# Designing a minibinder against X-prolyl aminopeptidase 2

A phenylalanine juts from a helix of X-prolyl aminopeptidase 2, in the middle of a hydrophobic patch bordered by an open strand edge. This is the site addressed by a 68-residue minibinder. All structures and outcomes here are computed, so "better" and "worse" reflect predictions about the interface, not measured affinities.

Target sequence: MAQAHWGCCPWLVLLCALGAWGHPKSVDLTAEDVRNCLISPPYLPVTVVNTTAQLTALRQQMHIQNLFAYIIPETDAHMSEYIGTRDKRRAWMTGFTGSAGTAVVTMGKAGLWTDSRYWTQAERQMDCNWELHKEVDTASIVVWLLTEVPAGKRVGFDPFLFSIGMFFPFLHLSTATRVTQPLW

Starting binder: MIVLAMDQDGVDVEIIIDPARRTVTATITYKGDERVLIFRRDEGDDEAFAREVYREIYRTMRQMLREH

Predicted complex (target, then binder):
């Protein structure tokens, strides 16, 4: 006798065309089936990816390189088609396959920042290792890192992504936050 | 104090932002050659200062790559 007869992902047809001038047809109502990490045991829909092994592997590399945190930024859609593998690193790490978002991993926490187009998708794809941050501004990531990373510990990132847009918020907010707010 | 780290094409860059001392220190290492850049922040525009630091780091990286 069949053990689980409702394990198929029946009728999951996600047609989302934000700003598209086409007429996407209906989306399966299972799109509202999202994780709940606040109950015991946590509720995880079948679309969730278990990311524990991926996080363990990344943190081992972070330890070897003496990094307390690592930033995995979103990839430009044009560059992702050209490069391919770079785009897949964030998806592999988080389970999240949306086209926009930045993942940040510390030795003890992991977060994804993305915009409202993807909040429900993130809640369907990520396990409870990942915090969803519903903010799109680079400044929100830097504020979080200033809170989570102990003084003097190292934050790493992909060299391809070292830019003035990443560097300026670190400089500006570390200075402003220390002057205007008690951080610790 | 915030420490940023990257490695690009064998060039290792460590950037230390020290708000208490108002300094940014970049240590750039390539094939055993090490360059240390120290920037002291006076009064002024944070964005202009950040652009100066960024520009000098990349200029130094390119120079070290050309010398090898």
């Amino acid at each position: 006798m069949a053990q689980a007869h409702w394990g198929c992902c029946p009728w999951l047809v996600l047609l989302c065309a934000l700003g598209a001038w086409g007429h996407p047809k209906s989306v399966d109502l299972t799109a509202e089936d999202v994780r709940n990490c606040l109950i015991s045991p946590p509720y995880l829909p079948v679309t969730v990816v278990n990311t524990t092994a991926q996080l363990t592997a990344l943190r081992q590399q972070m330890h070897i390189q003496n990094l307390f945190a690592y930033i995995i930024p979103e990839t430009d859609a044009h560059m992702s088609e050209y490069i391919g593998t770079r785009d897949k690193r964030r998806a592999w790490m988080t389970g999240f396959t949306g086209s926009a978002g930045t993942a940040v991993v510390t030795m003890g926490k992991a977060g994804l920042w993305t915009d409202s187009r993807y909040w429900t998708q993130a809640e369907r794809q990520m396990d409870c290792n990942w915090e969803l941050h519903k903010e799109v501004d680079t400044a929100s990531i830097v504020v979080w890192l200033l809170t989570e990373v102990p003084a003097g510990k190292r934050v790493g990132f992909d060299p391809f992504l070292f830019s003035i847009g990443m560097f300026f918020p670190f400089l500006h907010l570390s200075t402003a936050t220390r002057v205007t707010q008690p951080l610790w | 104090m915030i420490v940023l780290a990257m490695d690009q094409d064998g060039v290792d860059v460590e950037i230390i932002i020290d708000p208490a001392r108002r300094t940014v220190t970049a240590t750039i290492t390539y094939k055993g050659d090490e360059r240390v850049l120290i920037f002291r922040r006076d009064e002024g525009d944070d964005e202009a200062f950040a652009r100066e630091v960024y520009r000098e780091i990349y200029r130094t990286m390119r120079q070290m790559l050309r010398e090898h």

That phenylalanine is the target's Phe167. The binder's first strand pairs with the target backbone at Val155 and Phe157, while its second strand and its helix cover the patch. Each variant is made from, and compared with, the template: the best design so far, initially the starting binder.

## 1. Y54T

Tyr54, on the binder's helix, lies against the target's Phe162, Ser163 and Ile164. What does the much smaller threonine do here?

Result: Predicted binding is about the same, and the template stays. Thr54 touches only Phe162, while binder Val24 gains contact with target Phe167. The tyrosine ring appears dispensable.

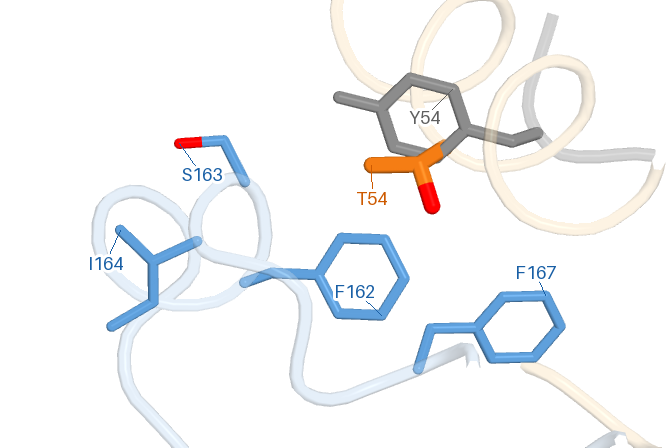
Y54T, with the old side chain gray, the new one orange, and target Phe162, Ser163, Ile164 and Phe167 blue. Each close-up shows one of several predicted models, with close polar atoms joined by dashes; a bond that most other predictions lack is treated as absent in the text.

## 2. I2M

Ile2, early in the binder's first strand, rests on target Leu146 and Phe170. How does the longer, unbranched methionine compare?

Result: The variant is predicted to bind worse and is set aside. It yields no reliable model of the complex, so contacts cannot explain the loss.

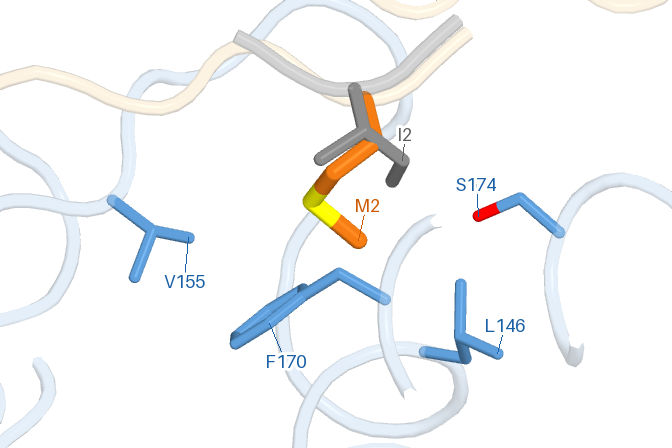
I2M near target Leu146, Val155, Phe170 and Ser174.

## 3. V3E

In the same strand, Val3 touches target Gly152 and Arg154 and shares a backbone hydrogen bond with Val155. What follows from placing glutamate here?

Result: This mutation is expected to hurt, so Val3 stays. The binder's placement becomes uncertain. Although glutamate could in principle pair with Arg154, valine's preference for strands may matter more.

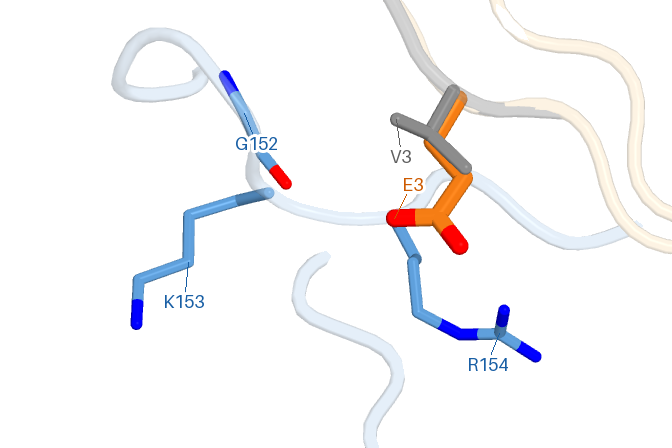
V3E laid onto the template's pose, beside target Gly152, Lys153 and Arg154.

## 4. E14D

Glu14, on the binder's second strand, forms a salt bridge with target Arg154. Does shortening it to aspartate matter?

Result: The prediction hardly moves, and the template is kept. Asp14 preserves the salt bridge, suggesting that either acid can reach. Nearby, binder Val3 loses target Gly152 but adds a backbone hydrogen bond to Lys153.

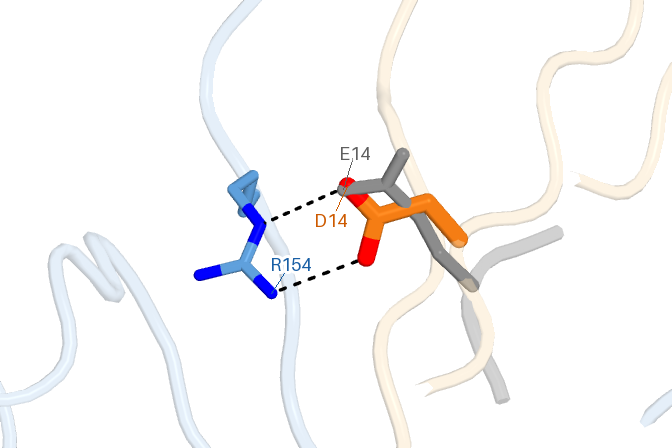
E14D and target Arg154.

## 5. D7M

Asp7, in the binder's first strand, only grazes target Pro159. What happens with a hydrophobic methionine in its place?

Result: Binding is expected to be much the same, and the mutation is not carried forward. Met7 reaches target Gln65, but leaning on this polar side chain apparently adds little.

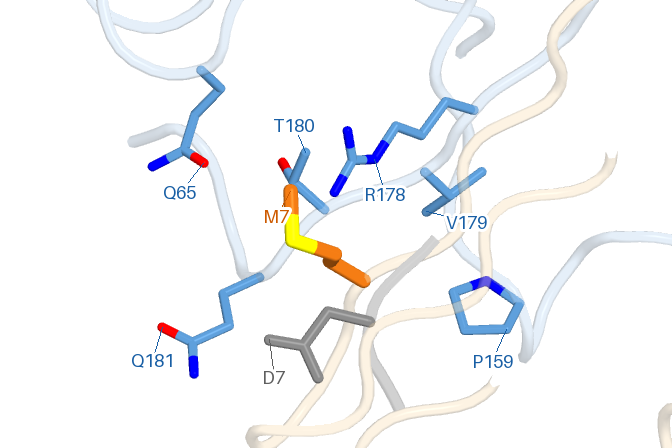
D7M with target residues including Gln65 and Pro159.

## 6. I15A

From the binder's second strand, Ile15 presses on target Phe167. What is the effect of alanine?

Result: The variant is predicted to bind far worse, and Ile15 is retained. No dependable bound arrangement emerges. A lone methyl group probably leaves a gap over Phe167, and may also loosen the binder's own core.

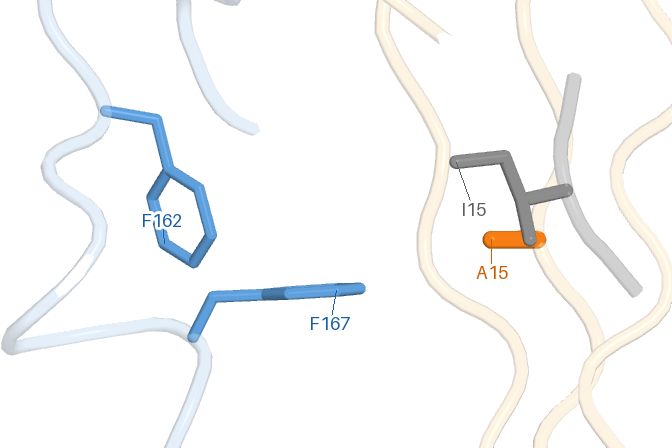
I15A beside target Phe162 and Phe167.

## 7. M6F

Met6, on the binder's first strand, contacts target Phe157, Pro159 and Phe162. How does phenylalanine fare among these rings?

Result: M6F is expected to help and enters the template. Phe6 lies against Phe157 and Pro159, where a rigid aromatic ring plausibly fits better than a flexible chain. The contacts alone do not show why, since several disappear, including the hydrogen bonds from binder Ala5 to target Phe157 and from binder Arg41 to target Thr175.

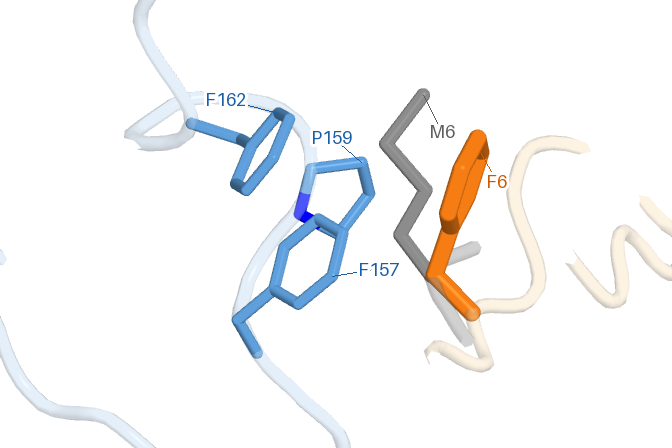
M6F among target Phe157, Pro159 and Phe162.

## 8. R41M

Arg41 sits in a binder loop and now has no consistent contact with the target. What does methionine change?

Result: This variant is predicted to bind better and becomes the template. Met41 settles against target Leu171 and His172, suggesting that this stretch of helix suits a nonpolar partner. The binder shifts, and its Ala5 regains the backbone bond to target Phe157.

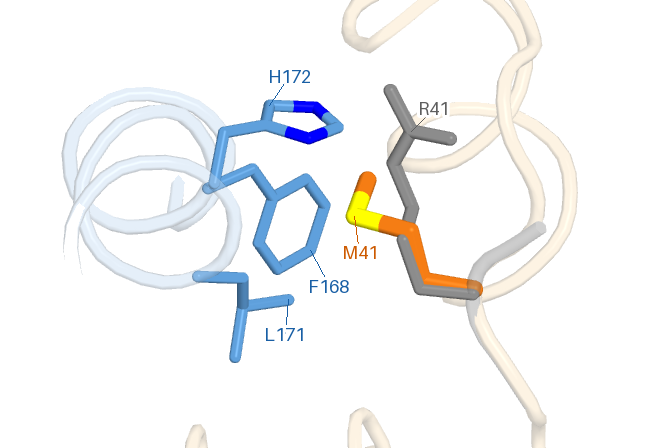
R41M near target Phe168, Leu171 and His172, with the old binder laid onto the new pose.

## 9. D7R

In this template, the binder's Asp7 has no lasting partner on the target. Does reversing its charge make a difference?

Result: The mutation is expected to help, and Arg7 is carried forward. It makes no persistent contact either. The pose moves, and binder Asp12 loses a salt bridge to target Arg154. These changes leave the gain unexplained, though longer-range electrostatics could contribute.

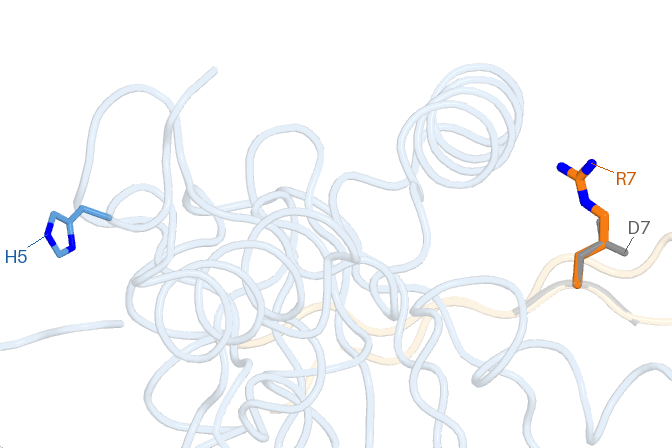
D7R with target His5.

## 10. Y54V

The binder's Tyr54 now touches target Ile164 and hydrogen-bonds to the backbone of Phe162 and Ile164. What happens with valine, which is small and nonpolar?

Result: Predicted binding is essentially unchanged, so the template keeps Tyr54. In a shifted pose, Val54 nestles against target Phe162, Ser163, Ile164 and Phe167. This packing may offset the lost hydrogen bonds.

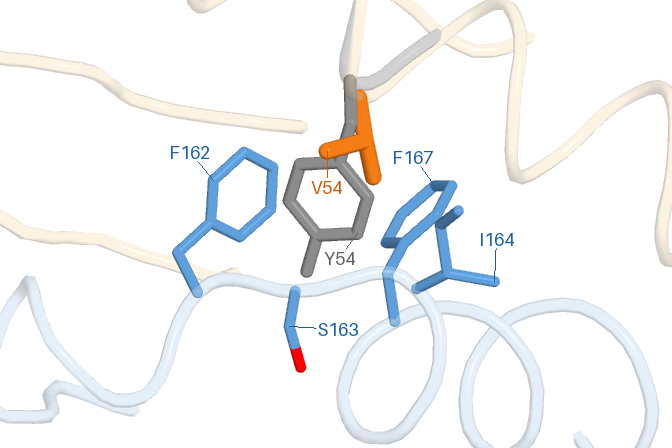
Y54V beside target Phe162, Ser163, Ile164 and Phe167, with the old binder laid onto the new pose.

## 11. Y54K

What if the same Tyr54, bonded to the target backbone at Phe162 and Ile164, becomes a long, positively charged lysine?

Result: Lysine is expected to hurt and is not adopted. Lys54 merely brushes target Pro159, although binder Arg7 gains a hydrogen bond to target Gln65. A charged tip seems poorly suited to this largely hydrophobic surface.

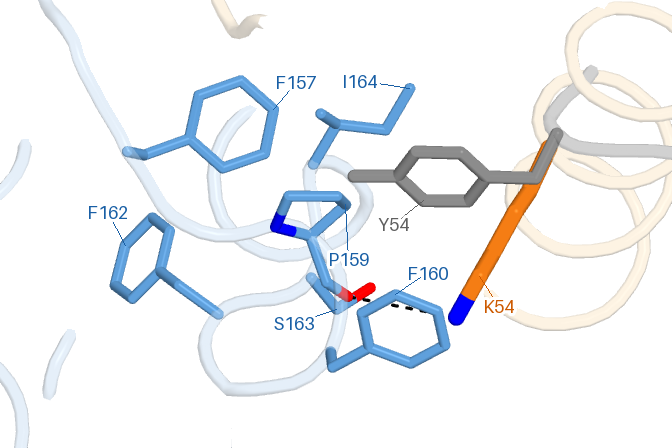
Y54K with target residues including Pro159, Phe162 and Ile164.

## 12. D46E

Asp46, near the start of the binder's helix, touches target Phe168 and hydrogen-bonds to His172. What does an extra methylene group do?

Result: The variant is predicted to bind worse, leaving the template unchanged. Glu46 keeps both interactions and also leans on His172, but the binder moves, and its Leu4 and Ile15 lose target Ile164. Accommodating the longer acid may disturb packing elsewhere.

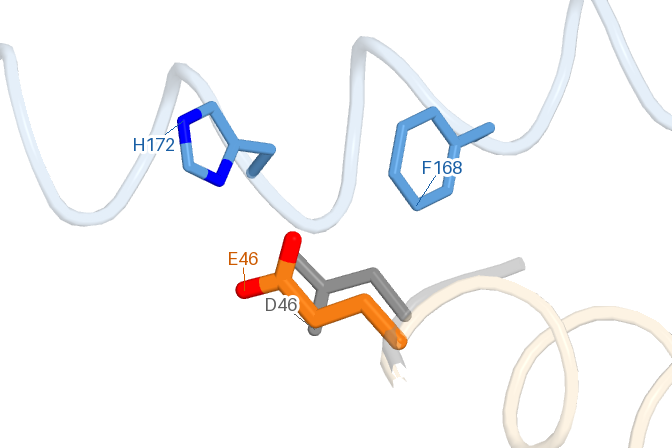
D46E with target Phe168 and His172, the old binder laid onto the new pose.

## 13. I2Y, V3I and I15L

On the binder's strands, Ile2 touches target Leu146 and Phe167, Val3 meets Gly152 and Arg154, and Ile15 contacts Ile164. How do tyrosine, isoleucine and leucine, respectively, perform together?

Result: The combination is predicted to bind far worse and is dropped. All three positions keep their partners, and Leu15 adds target Phe157, so the contacts offer no clear explanation. No single mutation can be assigned the blame.

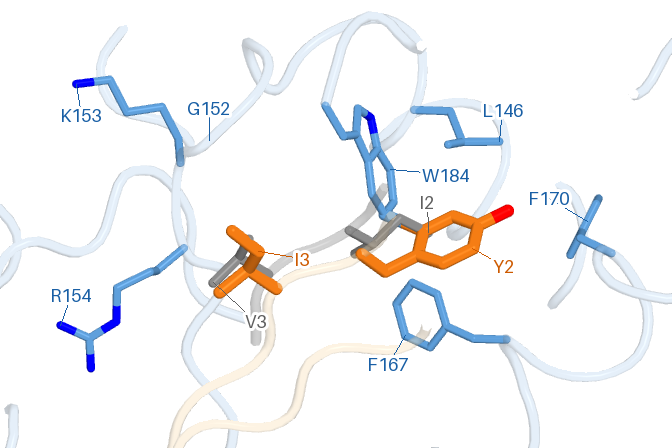
V3I and I2Y with target residues including Leu146, Gly152, Arg154 and Phe167.

## 14. F6D

The binder's Phe6 rests on target Phe157 and Pro159. What comes of exchanging it for aspartate?

Result: The exchange is expected to hurt greatly, and Phe6 stays. In an altered pose, Asp6 still touches Phe157 and hydrogen-bonds to target Tyr70 and the Asp158 backbone, while binder Leu4 loses target Ile164 and Phe167. The new bonds probably cannot repay the cost of removing a ring and putting a charge on a nonpolar surface.

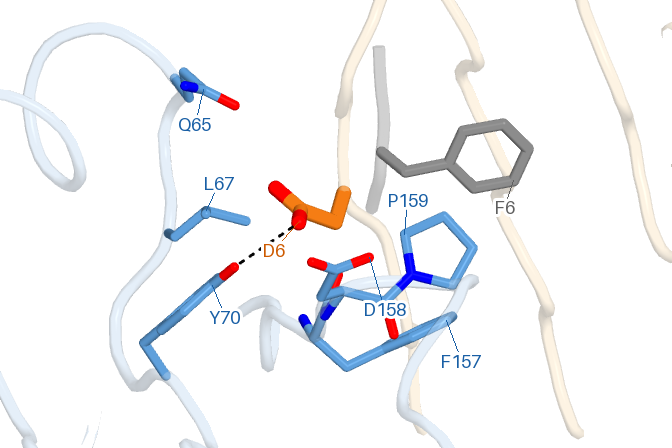
F6D with target residues including Tyr70, Phe157, Asp158 and Pro159.

## 15. F6V

Valine is hydrophobic and favors strands. How does it compare with the binder's Phe6 against target Phe157 and Pro159?

Result: Far worse binding is predicted, so the template stands. Val6 touches target Phe157, Asp158 and Pro159, but the binder shifts, and its Leu4 and Ile15 part from target Ile164. Taken with methionine and aspartate, this suggests that the position needs bulk as well as hydrophobicity, preferably a ring.

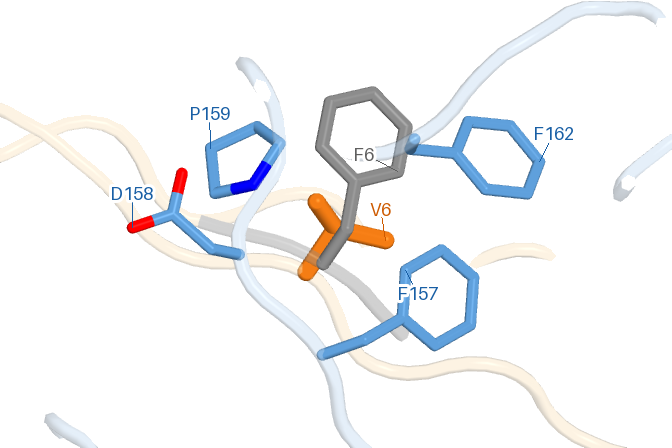
F6V near target Phe157, Asp158, Pro159 and Phe162, with the old binder laid onto the new pose.

## 16. I2M, E47Y and Y54V

Binder Ile2 contacts target Leu146 and Phe167. On the binder's helix, Glu47 has no regular partner, while Tyr54 bonds to the target backbone at Phe162 and Ile164. What do methionine, tyrosine and valine, respectively, do in combination?

Result: The variant is predicted to bind better, and all three mutations join the template. With the binder repositioned, Met2 meets target Leu145, Leu146 and Phe170, Tyr47 covers Ile164 and Phe168, and Val54 fits against Phe162, Ser163, Ile164 and Phe167.

Broader hydrophobic coverage is a plausible reason, but the credit cannot be divided. Y54V alone is neutral in the predictions, I2M alone is unfavorable in the starting binder, and E47Y is not tested separately.

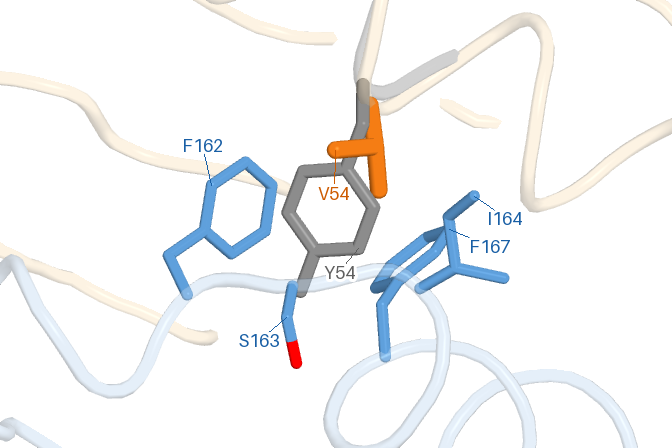
Y54V in this variant, beside target Phe162, Ser163, Ile164 and Phe167, with the old binder laid onto the new pose.

## 17. V54K

The binder's Val54 lies against target Phe162, Ser163, Ile164 and Phe167. How does lysine behave in this setting?

Result: It is expected to hurt severely, and Val54 is kept. Lys54 holds no stable contact, binder Ile15 loses target Phe162, and binder Val24 loses target Phe167. As with Y54K, the likely difficulty is burying a charge against the hydrophobic patch.

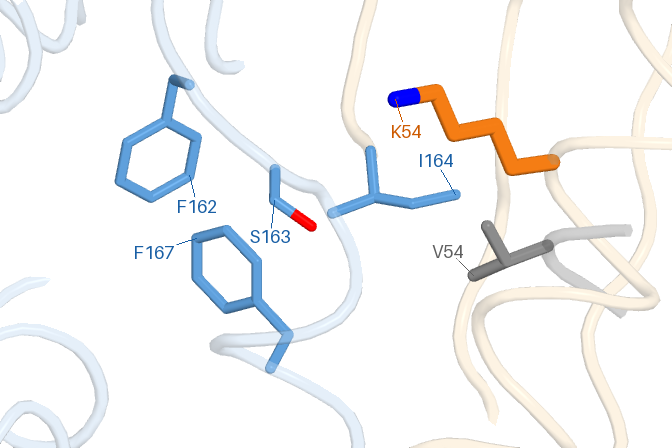
V54K beside target Phe162, Ser163, Ile164 and Phe167.

## What the target wants

The best design overall is variant 16, which carries I2M, M6F, D7R, R41M, E47Y and Y54V. It is predicted to bind far better than the starting binder, with a confidently modelled interface.

Final binder: MMVLAFRQDGVDVEIIIDPARRTVTATITYKGDERVLIFRMDEGDDYAFAREVVREIYRTMRQMLREH

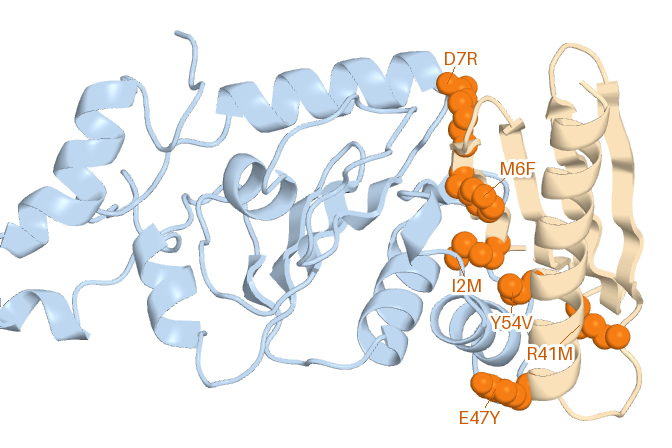
The whole final complex, with the target pale blue, the binder pale orange, and side chains that differ from the start as orange spheres.

The predictions favor a first strand that pairs with the target backbone through binder Val3 and Ala5, with Leu4 facing the hydrophobic patch and an aromatic ring at position 6 against target Phe157 and Pro159. Around target Phe167, they favor isoleucine at binder position 15 and an uncharged residue at 54, where valine and threonine each roughly match tyrosine. Methionine at 41 extends the coverage to target Leu171. Binder Met2 and Tyr47 are supported only as a set with Val54.

At the polar rim, the models prefer the short aspartate at binder position 46 for target His172, and accept either acid at 14 for target Arg154. They also prefer arginine at 7, which in the final complex hydrogen-bonds to target Gln65 and lies against Glu81 and Tyr82.

The predictions argue against lysine at binder position 54, glutamate at 3 or 46, small side chains at 6 or 15, and the combination of I2Y, V3I and I15L. Overall, they favor well-fitted nonpolar side chains over the central patch, with charges kept to its edges.